Reshaping a minibinder for a CENP-V/GFA domain protein

The binder covers a mixed surface of strands, short helical stretches and loops, where aromatic and small polar side chains lie among acidic and basic ones. This surface belongs to a CENP-V/GFA domain-containing protein from Sordariomycetes, and the binder is a three-helix design of 75 residues. All structures and binding outcomes here are computed predictions, not measurements.

Target sequence: MSAAENFPRPKYVEGGCLCGSLRYRVEFSNDHDFSKSSGTCQCTMDRKATGSLWFQYHQVRANSAFRFTSPTASLKHYISSAGTQRGFCGECGSFLYVRPAASEDYKRVTIAVGSVDALYLFGEDADGDEVPVGGFGRALANGWGDHEWCHNEIPGVTDKISILGYERGKRWATDPA

Starting binder: GKLAPVVRKAFEEIVAAGEEVLKSPKLKPTYRKDAEANVAIIKAVLAGNMKLYAKAEDSHIQVKWIVEDFEEDQQ

In silico complex, binder last:
């Protein structure tokens, strides 16, 4: 039932790194599935890349668009497997996304929800016009999509994560089949 | 080390999916190169090379993304 509750959904969000040298914009298509796109991963690579016990992400793909709105001189990439591109700011270390390098023009980008600006996450300084009071954080991080690499869950720490008092979406030992 | 049965099954399934899309001449060359390399990493773990286990976690995701994008392009 909580998946059917009304929470505002953005047409776009903006984000970037801690120091501000990298800025991006995501424009969501009208058919973007905010529930399916919001998930977490507990794989070893995501833990080391983010420093967090689970990586809270939002997938941007298909008809939605991710683009940088700043120069990208500080953008660095680490290739953690054959073609898995992990993007971060070389000046401040902020982790921004993981994507397949072969996906041209950022057609598939898994963004770190924490890199989205506070205005969009929880409505900091929102005036209620284009961004509602309270922001779009529930659309970005509702947790009703996939929860990956739960085989690596830490009992008592990451194995009973809930959102708004409800259970997470589909838990996978590894990734969805 | 040993590979948990649920992980082994997941790795076997993603390898099968990757090999299926690799049969198609329509798979983009850059995706083909990455699919071949990531399938090889997962197969090495299935064969017992546990030094590659963390890389295989990433490889699983990468092959899944390639398969999804390929299937979407065929629609």
């Amino acid at each position: 039932m909580s998946a059917a509750e009304n929470f505002p959904r953005p047409k776009y969000v903006e984000g970037g790194c801690l120091c501000g040298s990298l800025r991006y914009r995501v424009e969501f298509s009208n058919d973007h599935d905010f529930s399916k796109s919001s998930g977490t991963c507990q794989c070893t690579m995501d833990r080391k890349a983010t420093g967090s016990l689970w990586f809270q992400y939002h997938q941007v793909r298909a008809n939605s668009a991710f683009r940088f709105t700043s120069p990208t001189a500080s953008l660095k990439h680490y290739i953690s497997s054959a073609g898995t591109q992990r993007g971060f700011c070389g000046e401040c270390g902020s982790f921004l996304y993981v994507r397949p390098a072969a996906s041209e023009d950022y057609k598939r980008v898994t963004i770190a929800v924490g890199s989205v600006d506070a205005l969009y996450l929880f409505g900091e300084d929102a005036d209620g016009d284009e961004v509602p009071v309270g922001g779009f954080g529930r659309a970005l991080a509702n947790g009703w999509g996939d929860h990956e690499w739960c085989h690596n869950e830490i009992p008592g720490v990451t194995d009973k994560i809930s959102i708004l008092g409800y259970e997470r979406g589909k838990r996978w030992a590894t990734d969805p089949a | 080390g040993k590979l948990a049965p649920v992980v082994r099954k997941a790795f076997e399934e993603i390898v099968a999916a990757g090999e299926e899309v690799l049969k198609s001449p329509k798979l983009k060359p850059t995706y083909r190169k990455d699919a071949e390399a990531n399938v090889a990493i997962i197969k090495a773990v299935l064969a017992g090379n546990m030094k590659l286990y963390a890389k295989a976690e990433d490889s699983h995701i990468q092959v899944k993304w390639i398969v999804e994008d390929f299937e979407e392009d065929q629609q």

Each variant is made from the current lead and compared with it. Substitutions always refer to the binder.

1. What happens when D34S in helix 2 and E57Q in helix 3 remove two negative charges? The variant ranks better and becomes the current lead. Q57 keeps the glutamate's hydrogen bonds to target T44 and N152 and adds a backbone hydrogen bond to target W149, while position 34 only grazes the target before and after. The binder also shifts, and neither substitution can take the credit alone.

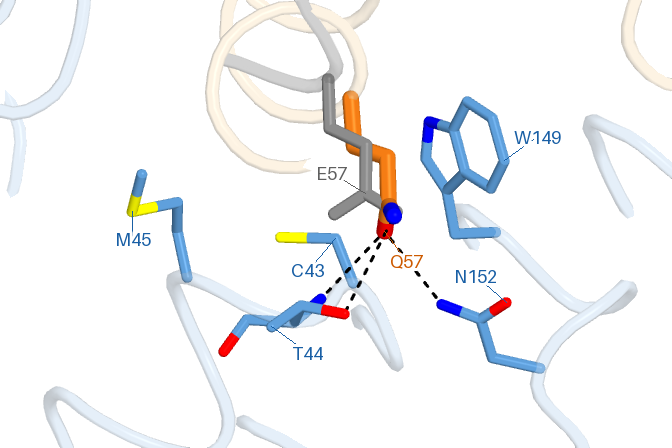
E57Q beside target T44, W149 and N152, with the old side chain gray, the new one orange and target residues blue. Each close-up shows one of several predicted models, with close polar atoms joined by dashes; the discussion ignores those that don't recur across predictions.

2. How does V7T in helix 1 fare alongside E72W in helix 3? This variant is expected to be a weaker binder. T7 rests against target W149 and H151 as valine does, but W72 trades salt bridges with target K36, R61 and K107 for contact with target A62. The lost charge pairing is the likelier cause.

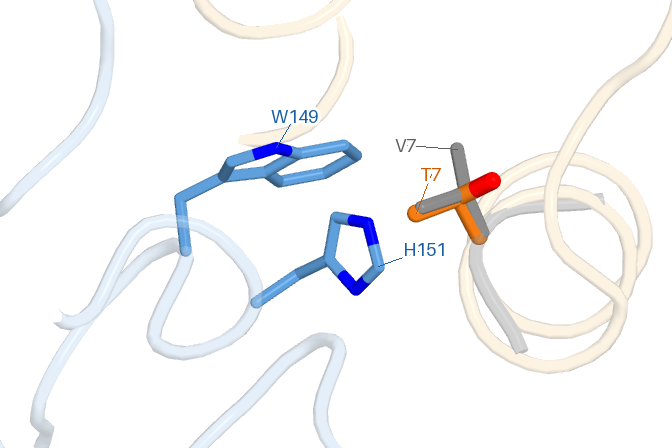
V7T with target W149 and H151.

3. What about Y31D in helix 2 with W65Y in helix 3? The ranking is about level, and the current lead stays. D31 gives up the tyrosine's contacts with target Y106 and the K107 backbone. Y65 still lies against target R108, and a hydrogen bond to target Q59 replaces packing on Q59 and T110. Both changes may be tolerated, or they may offset each other.

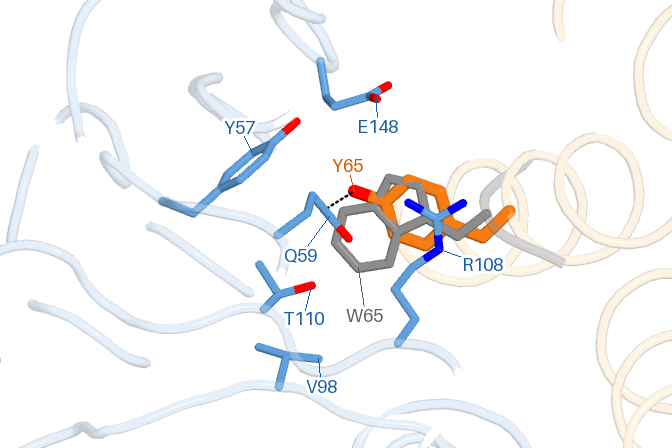
W65Y among target Q59, R108 and T110.

4. Where do V7R and, in helix 3, K55I take the design? The modelled interaction gets much weaker. R7 hydrogen-bonds to target H151 but leaves W149, and position 55 moves from target M45 to S81. Binder Q57 also loses its backbone bond to target W149, so disturbance around that tryptophan may contribute.

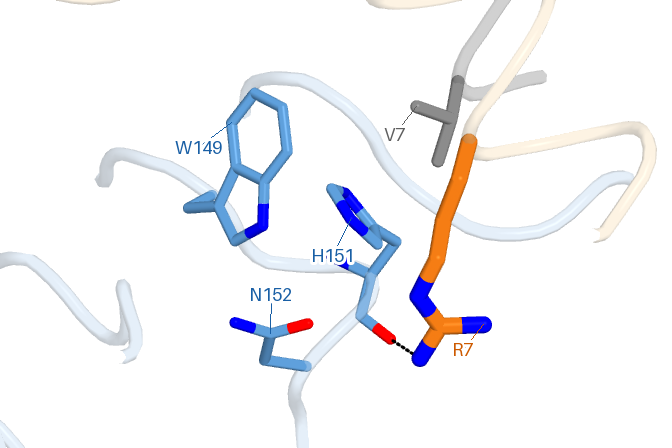
V7R near target W149, H151 and N152.

5. What follows from N38Q in helix 2 and K64Y in helix 3? The design is far less likely to bind, by the model. Q38 drops a hydrogen bond to the backbone of target A82. Y64 reaches target P176 and A177 instead of forming salt bridges with D146 and E148, and the binder shifts. A neutral ring probably suits that acidic pair less than lysine does.

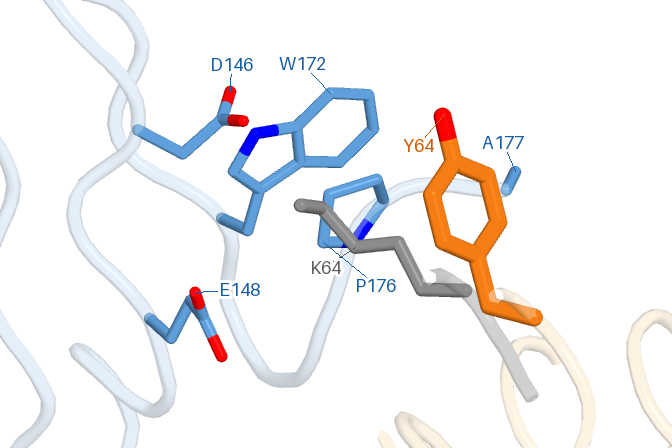
K64Y with target D146, E148, P176 and A177.

6. How does E72W do when paired with W65R? The pair ranks worse. R65 hydrogen-bonds to target T110, but puts a positive charge beside target R108, where tryptophan offers a flat packing face. W72 again forfeits three salt bridges, so either substitution could be responsible.

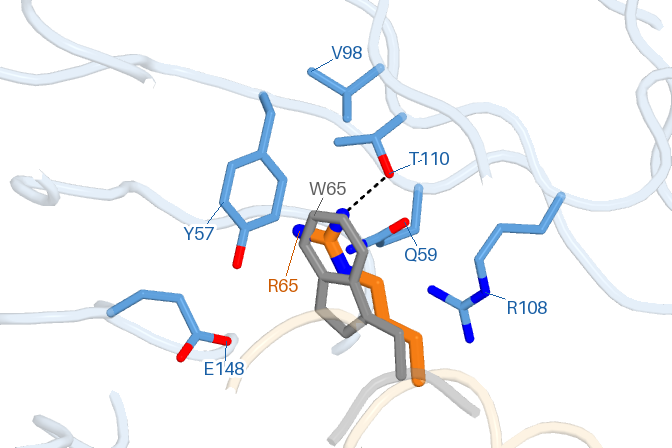
W65R among target Q59, R108 and T110.

7. What does one extra methylene do in D58E, on helix 3? It is expected to enhance affinity, and it is carried forward. E58 retains the hydrogen bonds to target S80 and S81 and the salt bridge with R86, and adds packing on T84. The longer side chain plausibly spans these partners more comfortably. Nearby, binder I41 meets target S81, while binder N38 loses its bond to target A82.

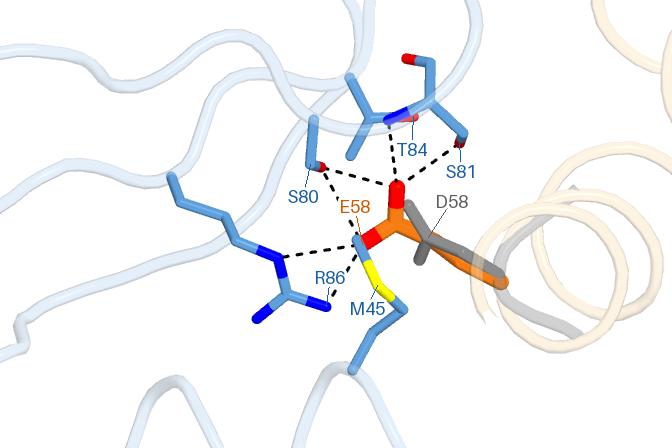
D58E with target M45, S80, S81, T84 and R86.

8. What comes of T30S in helix 2 together with K55M? The modelled interaction gets stronger, and both enter the current lead. Threonine engages only target S103, whereas S30 hydrogen-bonds to the backbone of target A102, E104 and D105. Lacking a methyl group, serine may nestle closer to this loop. M55 touches target S81 as lysine does, so the contacts point to S30, although the pair is not separated.

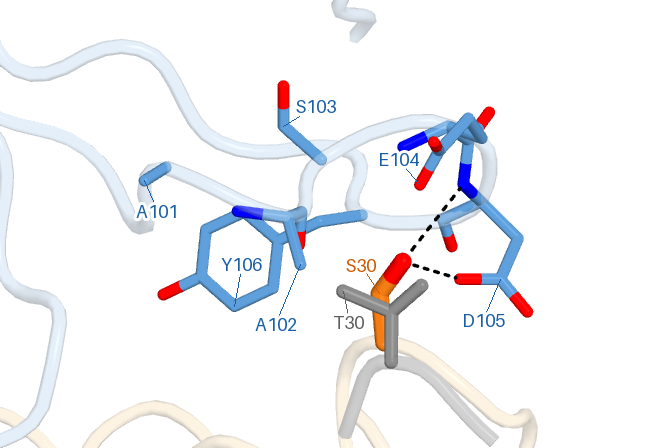
T30S beside target A102, S103, E104 and D105.

9. Suppose two helix 3 side chains shrink, with Y53A and Q57S? The result is expected to be a much weaker binder. A53 no longer reaches target W149. S57 still touches it, but loses the hydrogen bonds to target T44, W149 and N152, presumably in part because serine is too short.

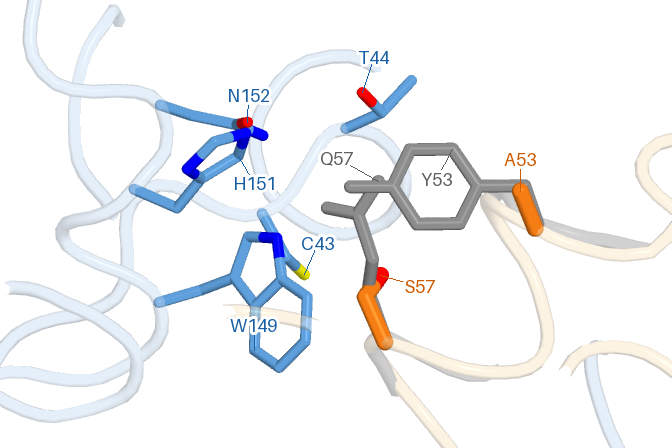
Q57S and Y53A with target C43, T44, W149 and N152.

10. What is the effect of A4R, in the loop before helix 1? It ranks far worse. Arginine packs against target H151, which alanine hardly reaches, so the local contacts do not explain the drop. Farther away, binder S30 loses part of its hold on the target loop.

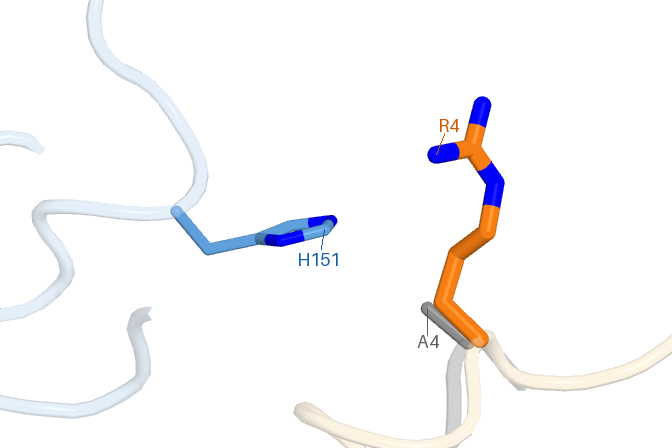
A4R next to target H151.

11. How does lengthening another helix 3 acid, with D69E, turn out? It is expected to reduce affinity sharply. E69 keeps the salt bridge with target R108 but stops packing on K107, and binder S30 loses several hydrogen bonds. The extra length may unsettle the fit, though the local change looks small for such a fall.

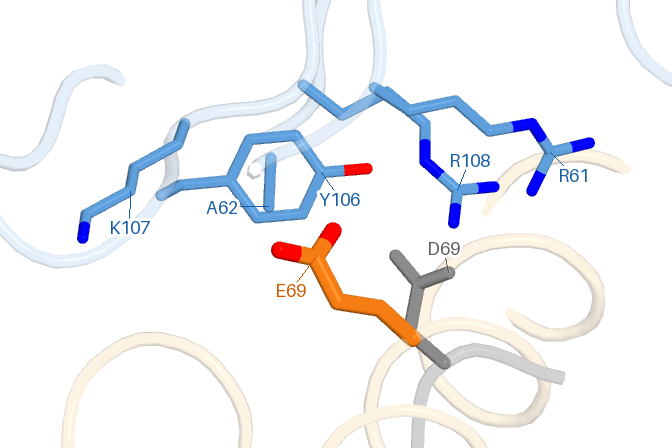
D69E near target R61, K107 and R108.

12. And if D73M puts a nonpolar side chain at the end of helix 3? By the model, this variant is less likely to bind. The salt bridge with target K107 disappears, and methionine finds no lasting partner. That suggests the charge is useful, although binder S30 also loses contacts.

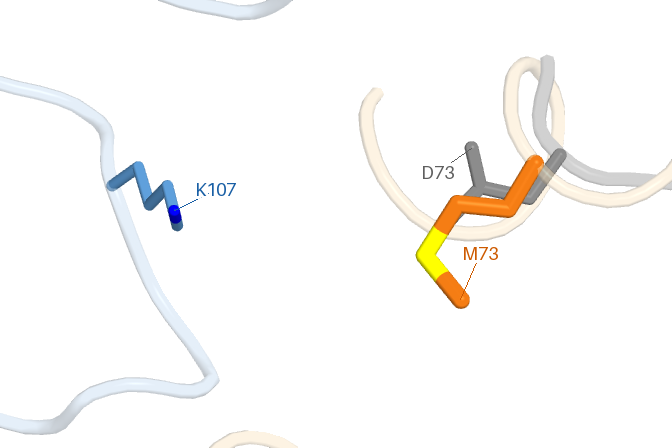
D73M with target K107.

13. What do the reversal S30T and, in helix 3, E68Q do together? The modelled interaction gets weaker. T30 falls back to target S103 alone, consistent with its methyl group hindering the loop contacts. Q68 removes a like-charge encounter with target D146, but reduces the salt bridge with target R108 to a hydrogen bond.

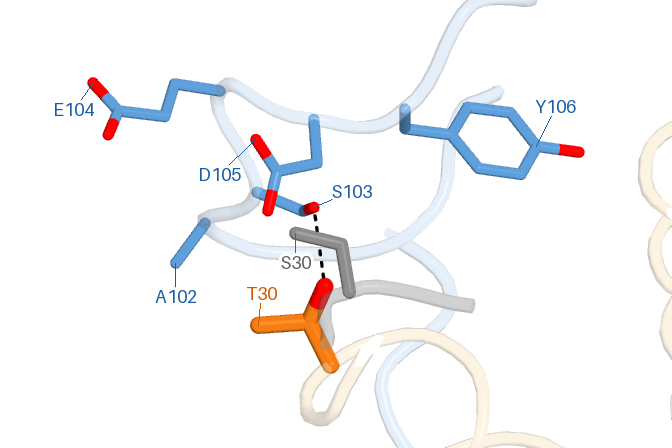
S30T beside target A102, S103, E104 and D105.

14. How do two conservative substitutions, Y31F and E58D, compare with the current lead? They rank far worse. Without its hydroxyl, F31 loses the hydrogen bond to the target K107 backbone. D58 still engages target S80, T84 and R86, but no longer bonds to S81. This fits the earlier preference for glutamate, though the share due to each is unknown.

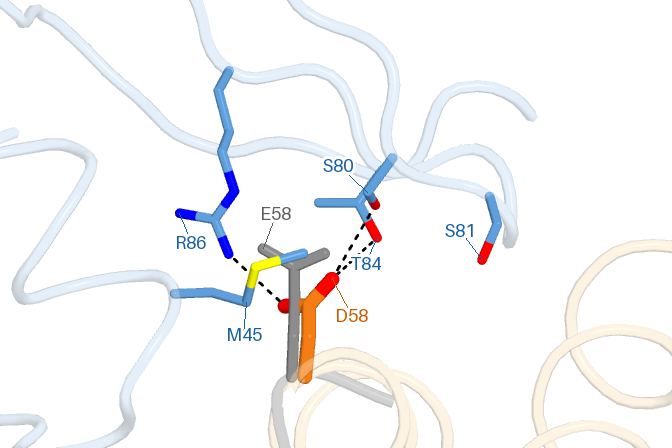
E58D with target S80, S81, T84 and R86.

15. What if E68K and D73Y replace two acids late in helix 3? A much weaker binder is expected. The salt bridges to target R108 and K107 vanish, K68 has no stable contact, Y73 leans on target Y106, and the binder shifts. This basic stretch of the target appears to prefer acidic partners.

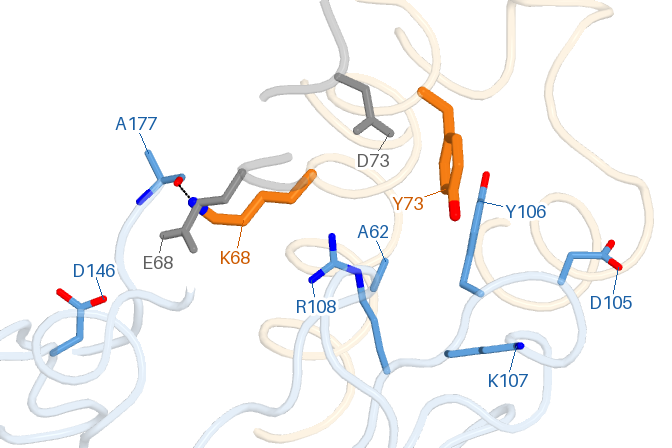
E68K and D73Y near target Y106, K107, R108 and D146.

16. What results from combining N38R with Q57T? Binding becomes far less likely in the model. R38 gains hydrogen bonds to target T84 and the backbone of A82 and P100. T57 keeps target W149 but loses C43, T44 and N152. As with serine, a short side chain at 57 seems unable to reach them, though arginine may carry its own cost.

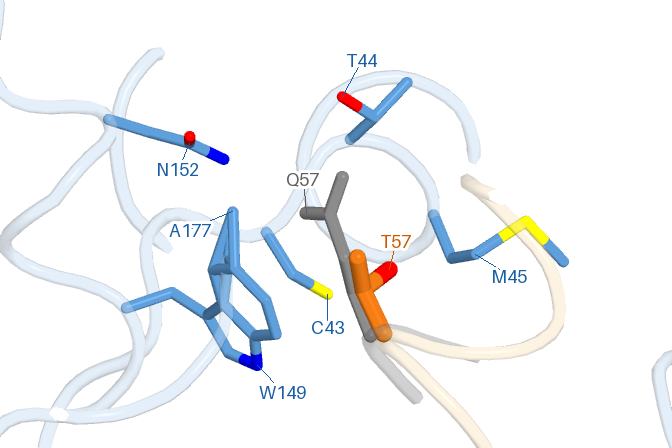
Q57T with target C43, T44, W149 and N152.

The best design overall is variant 8, which carries T30S, D34S, K55M, E57Q and D58E. It ranks far better than the start, and its interface is predicted with confidence.

Final binder: GKLAPVVRKAFEEIVAAGEEVLKSPKLKPSYRKSAEANVAIIKAVLAGNMKLYAMAQESHIQVKWIVEDFEEDQQ

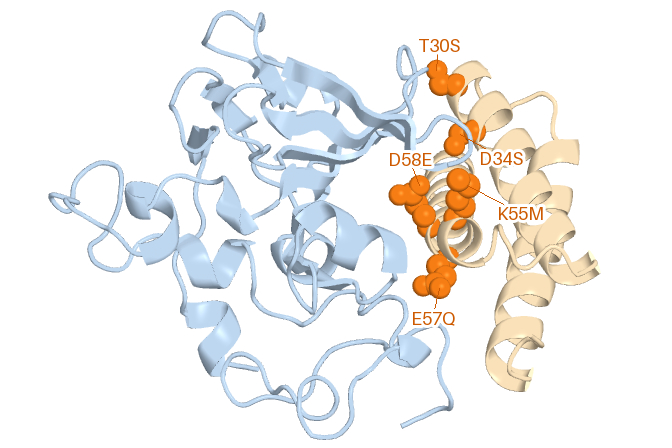
The whole final complex, with the target pale blue, the binder pale orange and side chains that differ from the start as orange spheres.

The predictions favor a binder anchored by helix 3, with two long polar side chains at its center: glutamine at 57 for target T44, W149 and N152, and glutamate at 58 for target S80, S81 and R86. Only D58E improves the ranking as a lone substitution, so the other gains are harder to assign. Binder V7, F11, Y53 and I61 surround target W149 with nonpolar surface. On helix 2, a small serine at 30 and a tyrosine at 31 bond to the backbone of the target loop from A102 to K107.

They also favor matching charges: lysine at 64 for target D146 and E148, and acids at 68, 69, 72 and 73 for target R108, K107 and K36. Position 65 seems to accept either tryptophan or tyrosine. The changes to avoid, by the model, are shortening 57 or 58, lengthening D69, removing those paired charges and placing arginine at 4. Arginine at 7, 38 or 65 is also suspect, although each is tested only alongside another substitution.